Engineer: A lone proline sits beside a glutamate-rich helix at this site on our target, 4-oxalocrotonate tautomerase from Cyanophyceae.

The target sequence is: MPLINIRTVKGLLDEDKKQELYQRITELMVEIEGGGDPDFKKYVWILLEEHDASDWSISGVTLTEQTVREIKGKLV

The starting nanobody is: QVQLQESGGGLVQAGGSLRLSCAASGSVPRYGLMTWYRQAPGKQREWVATMSSTGTPNYASSVEGRFTLSRDNAKNTVYLQMNSLKPEDTAVYYCNLWQKSADYWGQGTQVTVSS

The predicted pose of the binder on its target:
Amino acid sequence: MPLINIRTVKGLLDEDKKQELYQRITELMVEIEGGGDPDFKKYVWILLEEHDASDWSISGVTLTEQTVREIKGKLV
Amino acid sequence: QVQLQESGGGLVQAGGSLRLSCAASGSVPRYGLMTWYRQAPGKQREWVATMSSTGTPNYASSVEGRFTLSRDNAKNTVYLQMNSLKPEDTAVYYCNLWQKSADYWGQGTQVTVSS
């Protein structure tokens, strides 16, 4: 039973994007691991963990809400 | 909401061919699993073929090599080309779209393969 754990910063994924992410990852696992059998969906587990920017340190630099807003602005 | 409409079923002799269509309308999905199932009288519904959103088809072992799944994105339609048909392929064929945790079903199209 595959588990896909996604850890990301809060603020980049709205509800529609989350649902698309779950759908497309599940489709991929059905195709690759499940041989295309849709029954394989029941074995695919996805855990999305969203963390505040302040919980991230990258190269010793703590992310901020401004960092998230800048990334979101570039994603259009 | 998405509506699915199957077509192309009918009566055919063993060894013949049919092409089924599944047309999607309404809020046309950008992604989703498009699956053909079939159900013969007195039997459980059976997976036949699946088209992923990337366009990769997969087939149940009972039909692989005889059936071909294809997609026309401009028409939002998936086709199931059924060749070398056998009496065992006789069933109601259903189209399913799985999207956003929901299943959408067509009403089915009858395929009858005579000996």

How do they meet?

Analyst: Every structure and outcome here is a computed prediction, not a measurement. With each chain numbered sequentially, the binder's CDR1 and CDR2 lie along the target helix bearing E20, E27 and E31. Framework W47 covers target G36, D37 and that proline, P38, while CDR3 reaches target Q23 and K41. The starting nanobody is our first running best.

Engineer: Is the mutant with L33Y, S52R, Q99V and D103Q predicted to be the better binder?

Analyst: No, predicted far worse. Originally, binder L33 rests against target E27, S52 hydrogen-bonds to target E31, Q99 grazes target Q23, and D103 forms a salt bridge with target K41. The mutant has no reliable placement, so I cannot single out a replacement.

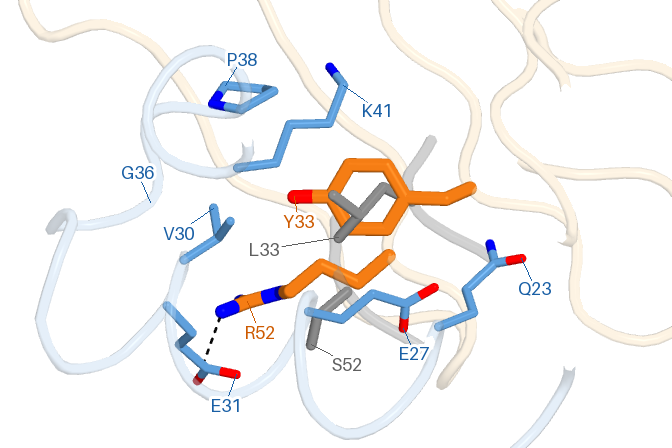
L33Y and S52R near target E27 and E31, with old side chains gray, new ones orange and target residues blue. Throughout, dashed lines are the polar contacts of just the one model drawn; the text goes by what most predictions agree on, which may be fewer bonds.

Engineer: Does combining R30Y, Y31A, G32L and S101N leave binding unchanged?

Analyst: No, predicted binding drops sharply. In the running best, R30 pairs with target E20, Y31 lies across target E20, Q23 and R24, and the G32 backbone hydrogen-bonds to target E27. Binder S101 only brushes target Q23. Rewriting so much of CDR1 may spoil its fit, though the new contacts are uncertain.

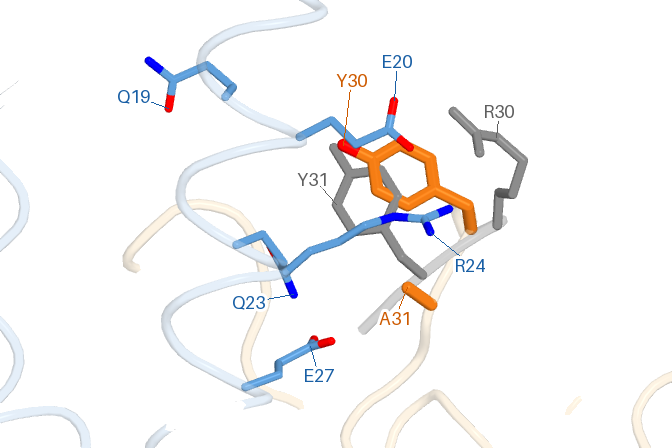
Y31A and R30Y beside target E20, Q23 and R24.

Engineer: Should I expect Y31F, T50K, S52R and T56N to leave binding intact, or change it?

Analyst: Expect a large change for the worse. Binder position 31 keeps its ring, but CDR2 loses the hydroxyls through which T50 bonds to the target's G36 backbone, and S52 and T56 to target E31. No dependable pose emerges. Adding positive charge near an acidic surface is apparently not enough.

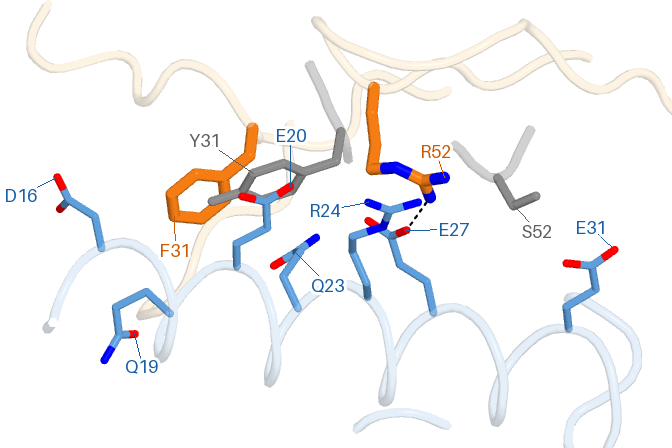
Y31F and S52R with target E20, E27 and E31.

Engineer: Do Y31T, T35I, T54I and W98P strengthen or weaken the complex?

Analyst: They greatly weaken the modelled complex, leaving its arrangement unclear. Beforehand, binder Y31 covers the helix, T35 meets target P38, and T54 skims target E31. In CDR3, W98 nestles against target Q23, T26 and K41, with a backbone hydrogen bond to that glutamine. Proline lacks both the broad ring and a backbone NH, which may contribute.

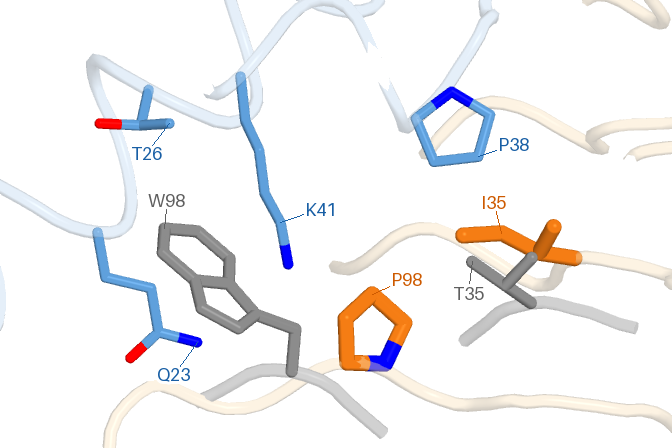
W98P and T35I among target Q23, T26, P38 and K41.

Engineer: Is a mutant carrying R30W, N58W, W98S and D103P predicted to bind better?

Analyst: No, predicted much worse. It removes the binder's W98 ring and the charges that pair with target E20 and K41. It also adds bulk where binder N58 lies against target G35 and G36. Without a trustworthy pose, these possible costs cannot be separated.

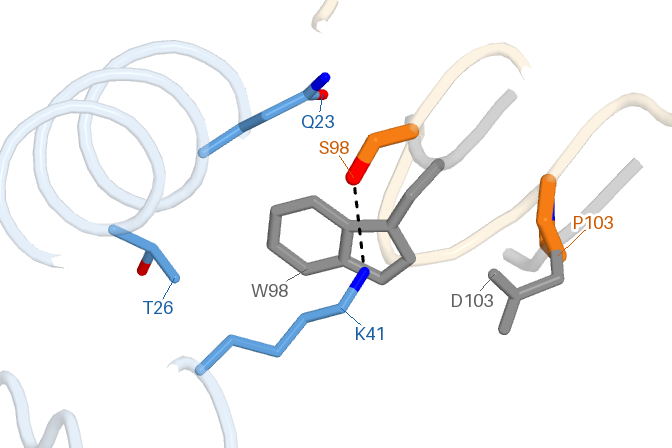
W98S and D103P near target Q23, T26 and K41.

Engineer: Does K100H alone leave binding unchanged?

Analyst: Yes, predicted binding is about the same, and the running best stays. Either residue at this CDR3 position bonds to target Q23 through its backbone, which probably explains the tolerance. The salt bridge from binder D103 to target K41 also disappears, at no evident cost.

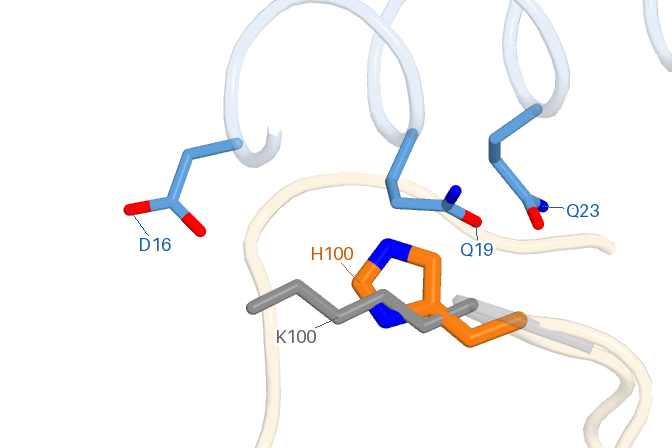
K100H with target D16, Q19 and Q23.

Engineer: Should I expect D103S to preserve binding or alter it?

Analyst: Expect it to stay roughly intact. Serine gives up the bridge to target K41 and finds no lasting partner, while binder Y37 gains contact with target P38. The bridge seems dispensable here, but with no overall gain, the aspartate stays.

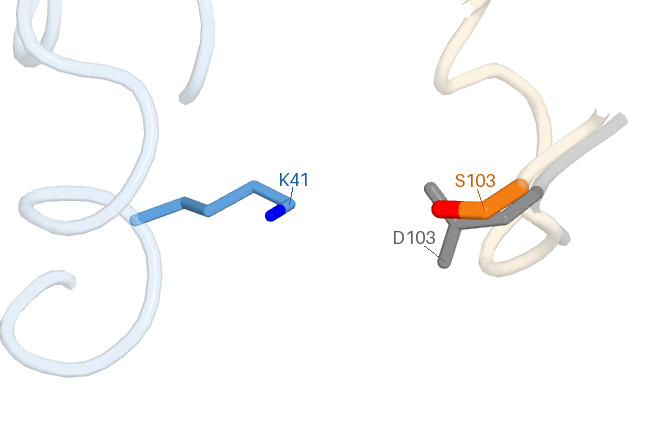
D103S beside target K41.

Engineer: Does T35D strengthen or weaken the complex?

Analyst: It weakens the predicted complex. This CDR1 threonine sits against target P38, whereas the aspartate mutant cannot be placed with confidence. A carboxylate is costly to take out of water, and a nonpolar proline ring probably offers little in return.

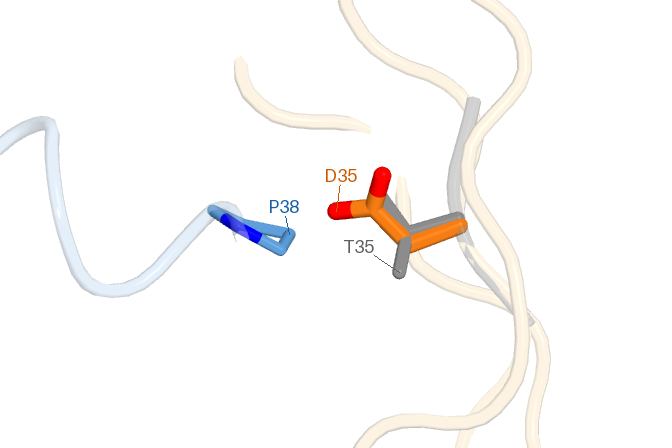
T35D next to target P38.

Engineer: Is the G32T mutant predicted to be the better binder?

Analyst: No, predicted worse. The CDR1 glycine bonds to target E27 through its backbone, and the mutant's contacts are unresolved. A branched side chain may disturb the loop's shape in this setting.

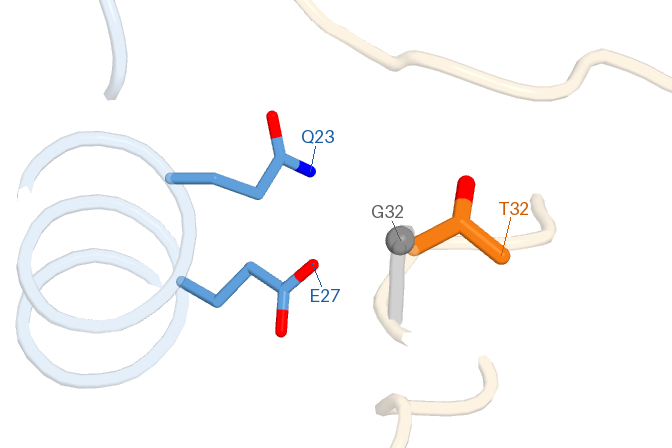
G32T near target Q23 and E27.

Engineer: Does S52Y leave binding unchanged?

Analyst: No, predicted binding goes up, making this the running best. In CDR2, serine's hydrogen bond to target E31 gives way to a tyrosine lying against that residue. The gain comes although binder G32 loses its bond to target E27 and binder T56 loses its hold on target E31. Glutamate has a hydrocarbon stem as well as a charged tip, and covering it may be worth more than those bonds.

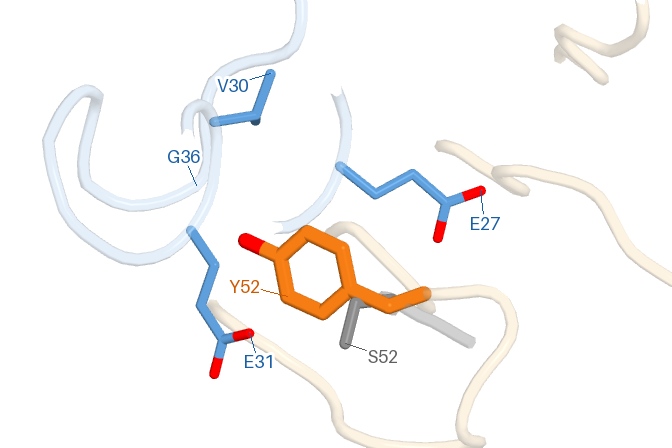
S52Y among target E27, V30, E31 and G36.

Engineer: With that tyrosine in place, should I expect G32N to leave binding intact or change it?

Analyst: Expect it to become far worse. Binder G32 now only grazes target Q23 and E27, yet asparagine leaves no convincing pose. Such faint contacts do not explain the loss.

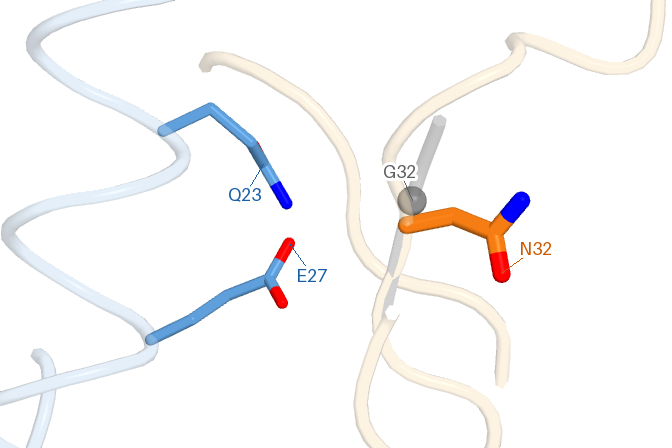
G32N beside target Q23 and E27.

Engineer: Do Y31F, G32L, L33I and N58L make the complex stronger or weaker?

Analyst: Much weaker, by prediction. In the running best, Y31 meets target E20 and Q23, G32 skims the helix, L33 spans target E27 and P38, and N58 touches target G36. Every replacement is nonpolar, but the mutant finds no clear placement, suggesting that hydrophobicity alone does not make a fit.

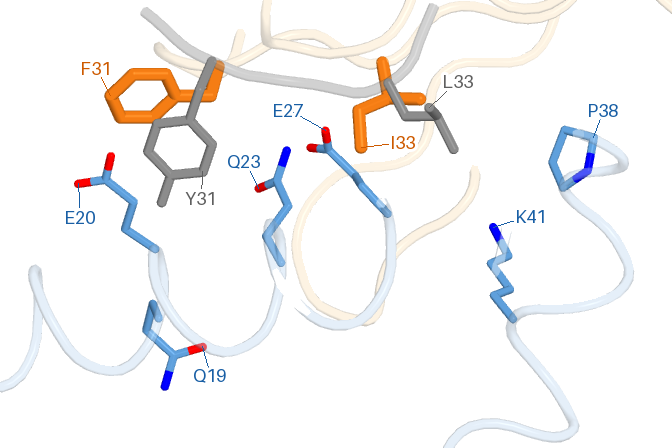
Y31F and L33I with target E20, Q23, E27 and P38.

Engineer: Is the mutant with Y31V, G32N, L33M and Y52S predicted to bind better?

Analyst: No, predicted worse. Binder V31 keeps tyrosine's partners and adds target R24, N32 stays marginal, and M33 extends to target K41. Serine at binder position 52 gives up the packing against target E31, although binder T56 regains some. Losing the ring at 52 is a plausible cost, given its earlier benefit, but the other replacements may also matter.

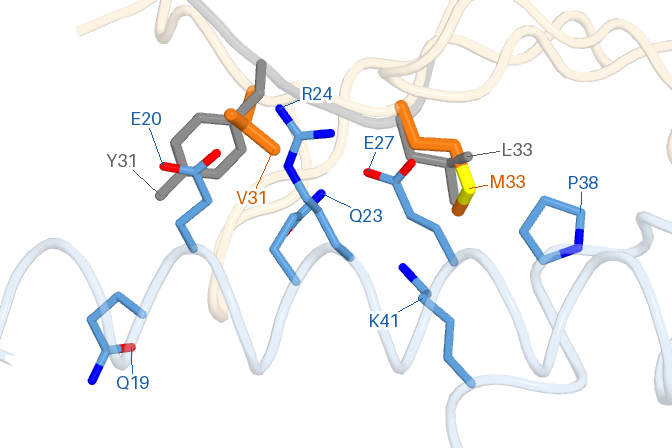
L33M and Y31V near target E20, R24, E27, P38 and K41.

Engineer: Does L33M by itself leave binding unchanged?

Analyst: No, computed binding rises, and this becomes the running best. Leucine touches target E27 and P38, and methionine keeps both while reaching target K41. Its longer, flexible, unbranched chain probably fills that space better. A useful replacement can thus be hidden inside a losing combination.

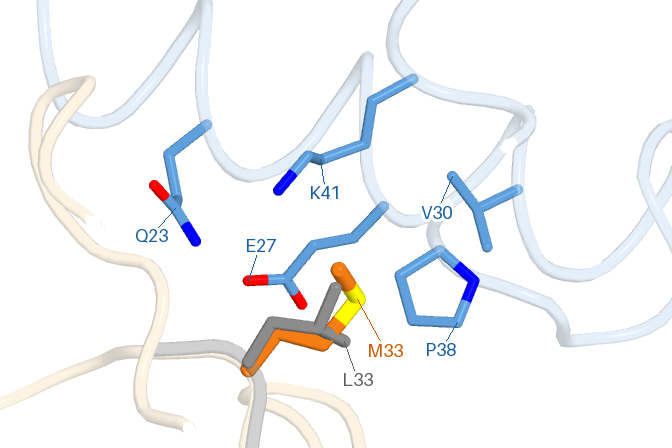
L33M among target E27, P38 and K41.

Engineer: Should I expect Y31W, Y52H, N58D and D103T to preserve binding or change it?

Analyst: Expect a steep decline. Binder W31 still lies on the helix, but bonds to target Q23 instead of the target's E20 backbone. Binder H52 hydrogen-bonds to target E27 while losing tyrosine's contact with target V30, and binder T103 cannot form the salt bridge to target K41. Binder D58 puts a negative charge close to target E31, so repulsion may add to the lost packing.

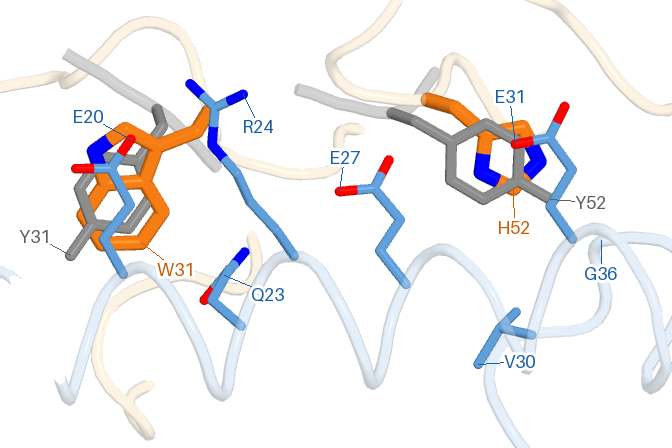
Y52H and Y31W with target E20, Q23, E27, V30 and E31.

Engineer: Do P29S, G32N, P57T and S101D strengthen or weaken the complex?

Analyst: They strengthen the predicted complex, and all enter the running best. Their own contacts do not explain it: before and after, binder positions 29 and 57 have no steady partner, 32 brushes target Q23 and E27, and 101 brushes target Q19.

Elsewhere, binder Y31 gains a hydrogen bond to target E20 and shifts its packing from target Q23 to R24. Binder T56 bonds to target E31 again, while binder R30 loses its salt bridge. Removing prolines may let the loops resettle, but no single replacement earns the credit. G32N, so harmful alone earlier, seems to depend on its surroundings.

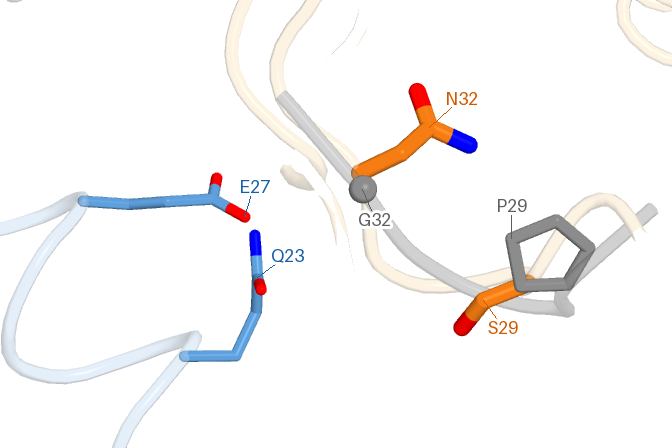
G32N and P29S with target Q23 and E27.

Engineer: Is the Y31R mutant predicted to be the better binder?

Analyst: No, predicted worse, so tyrosine stays. Arginine still lies against target E20 and R24, and it swaps the hydrogen bond to that glutamate for a salt bridge. However, it also brings positive charge close to target R24, which may outweigh the attraction.

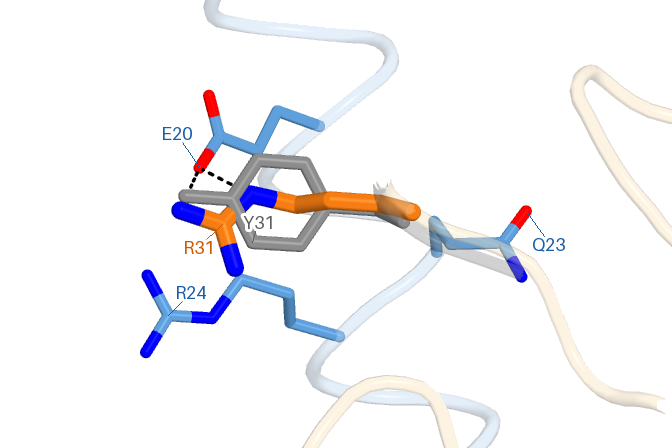
Y31R beside target E20, Q23 and R24.

Engineer: Which design comes out best overall?

Analyst: The one carrying P29S, G32N, L33M, S52Y, P57T and S101D. It is predicted to bind far better than the start, with moderate confidence in the modelled interface.

Its sequence is: QVQLQESGGGLVQAGGSLRLSCAASGSVSRYNMMTWYRQAPGKQREWVATMYSTGTTNYASSVEGRFTLSRDNAKNTVYLQMNSLKPEDTAVYYCNLWQKDADYWGQGTQVTVSS

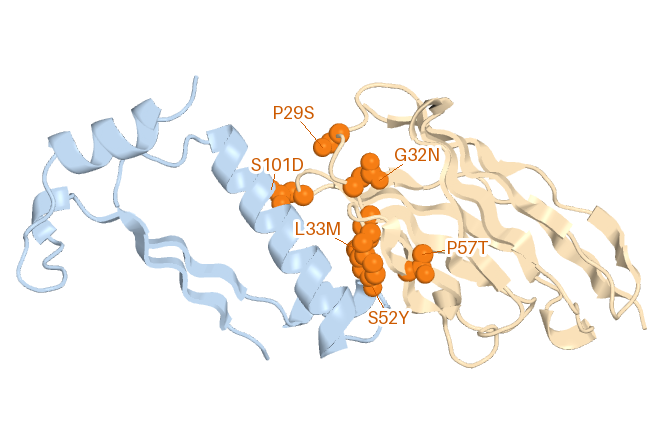
The whole final complex, with the target pale blue, the binder pale orange and side chains that differ from the start as orange spheres.

Engineer: What does this target want from a binder?

Analyst: The predictions favor well-fitted packing over added charge. The clearest evidence is for tyrosine at binder position 52, covering target E27, V30 and E31, and methionine at 33, spanning target E27, P38 and K41.

Around those, the favored design keeps aromatic side chains: Y31 against target E20 and R24, W47 over target G36 to P38, and W98 against target Q23, T26 and K41. The binder's small hydroxyl residues T50, S53 and T56 bond to target G36, E27 and E31 respectively. Apart from binder Y31, none of these is replaced alone, so their importance is inferred mostly from contacts. Binder positions 100 and 103 look more forgiving.

The predictions argue against aspartate at binder position 35, facing the target's proline, and arginine at 31, near the target's own arginine. Less certainly, they disfavor an acid at binder position 58. Replacing the binder's glycine at 32 is risky too, as asparagine there appears in an improved design only alongside other replacements.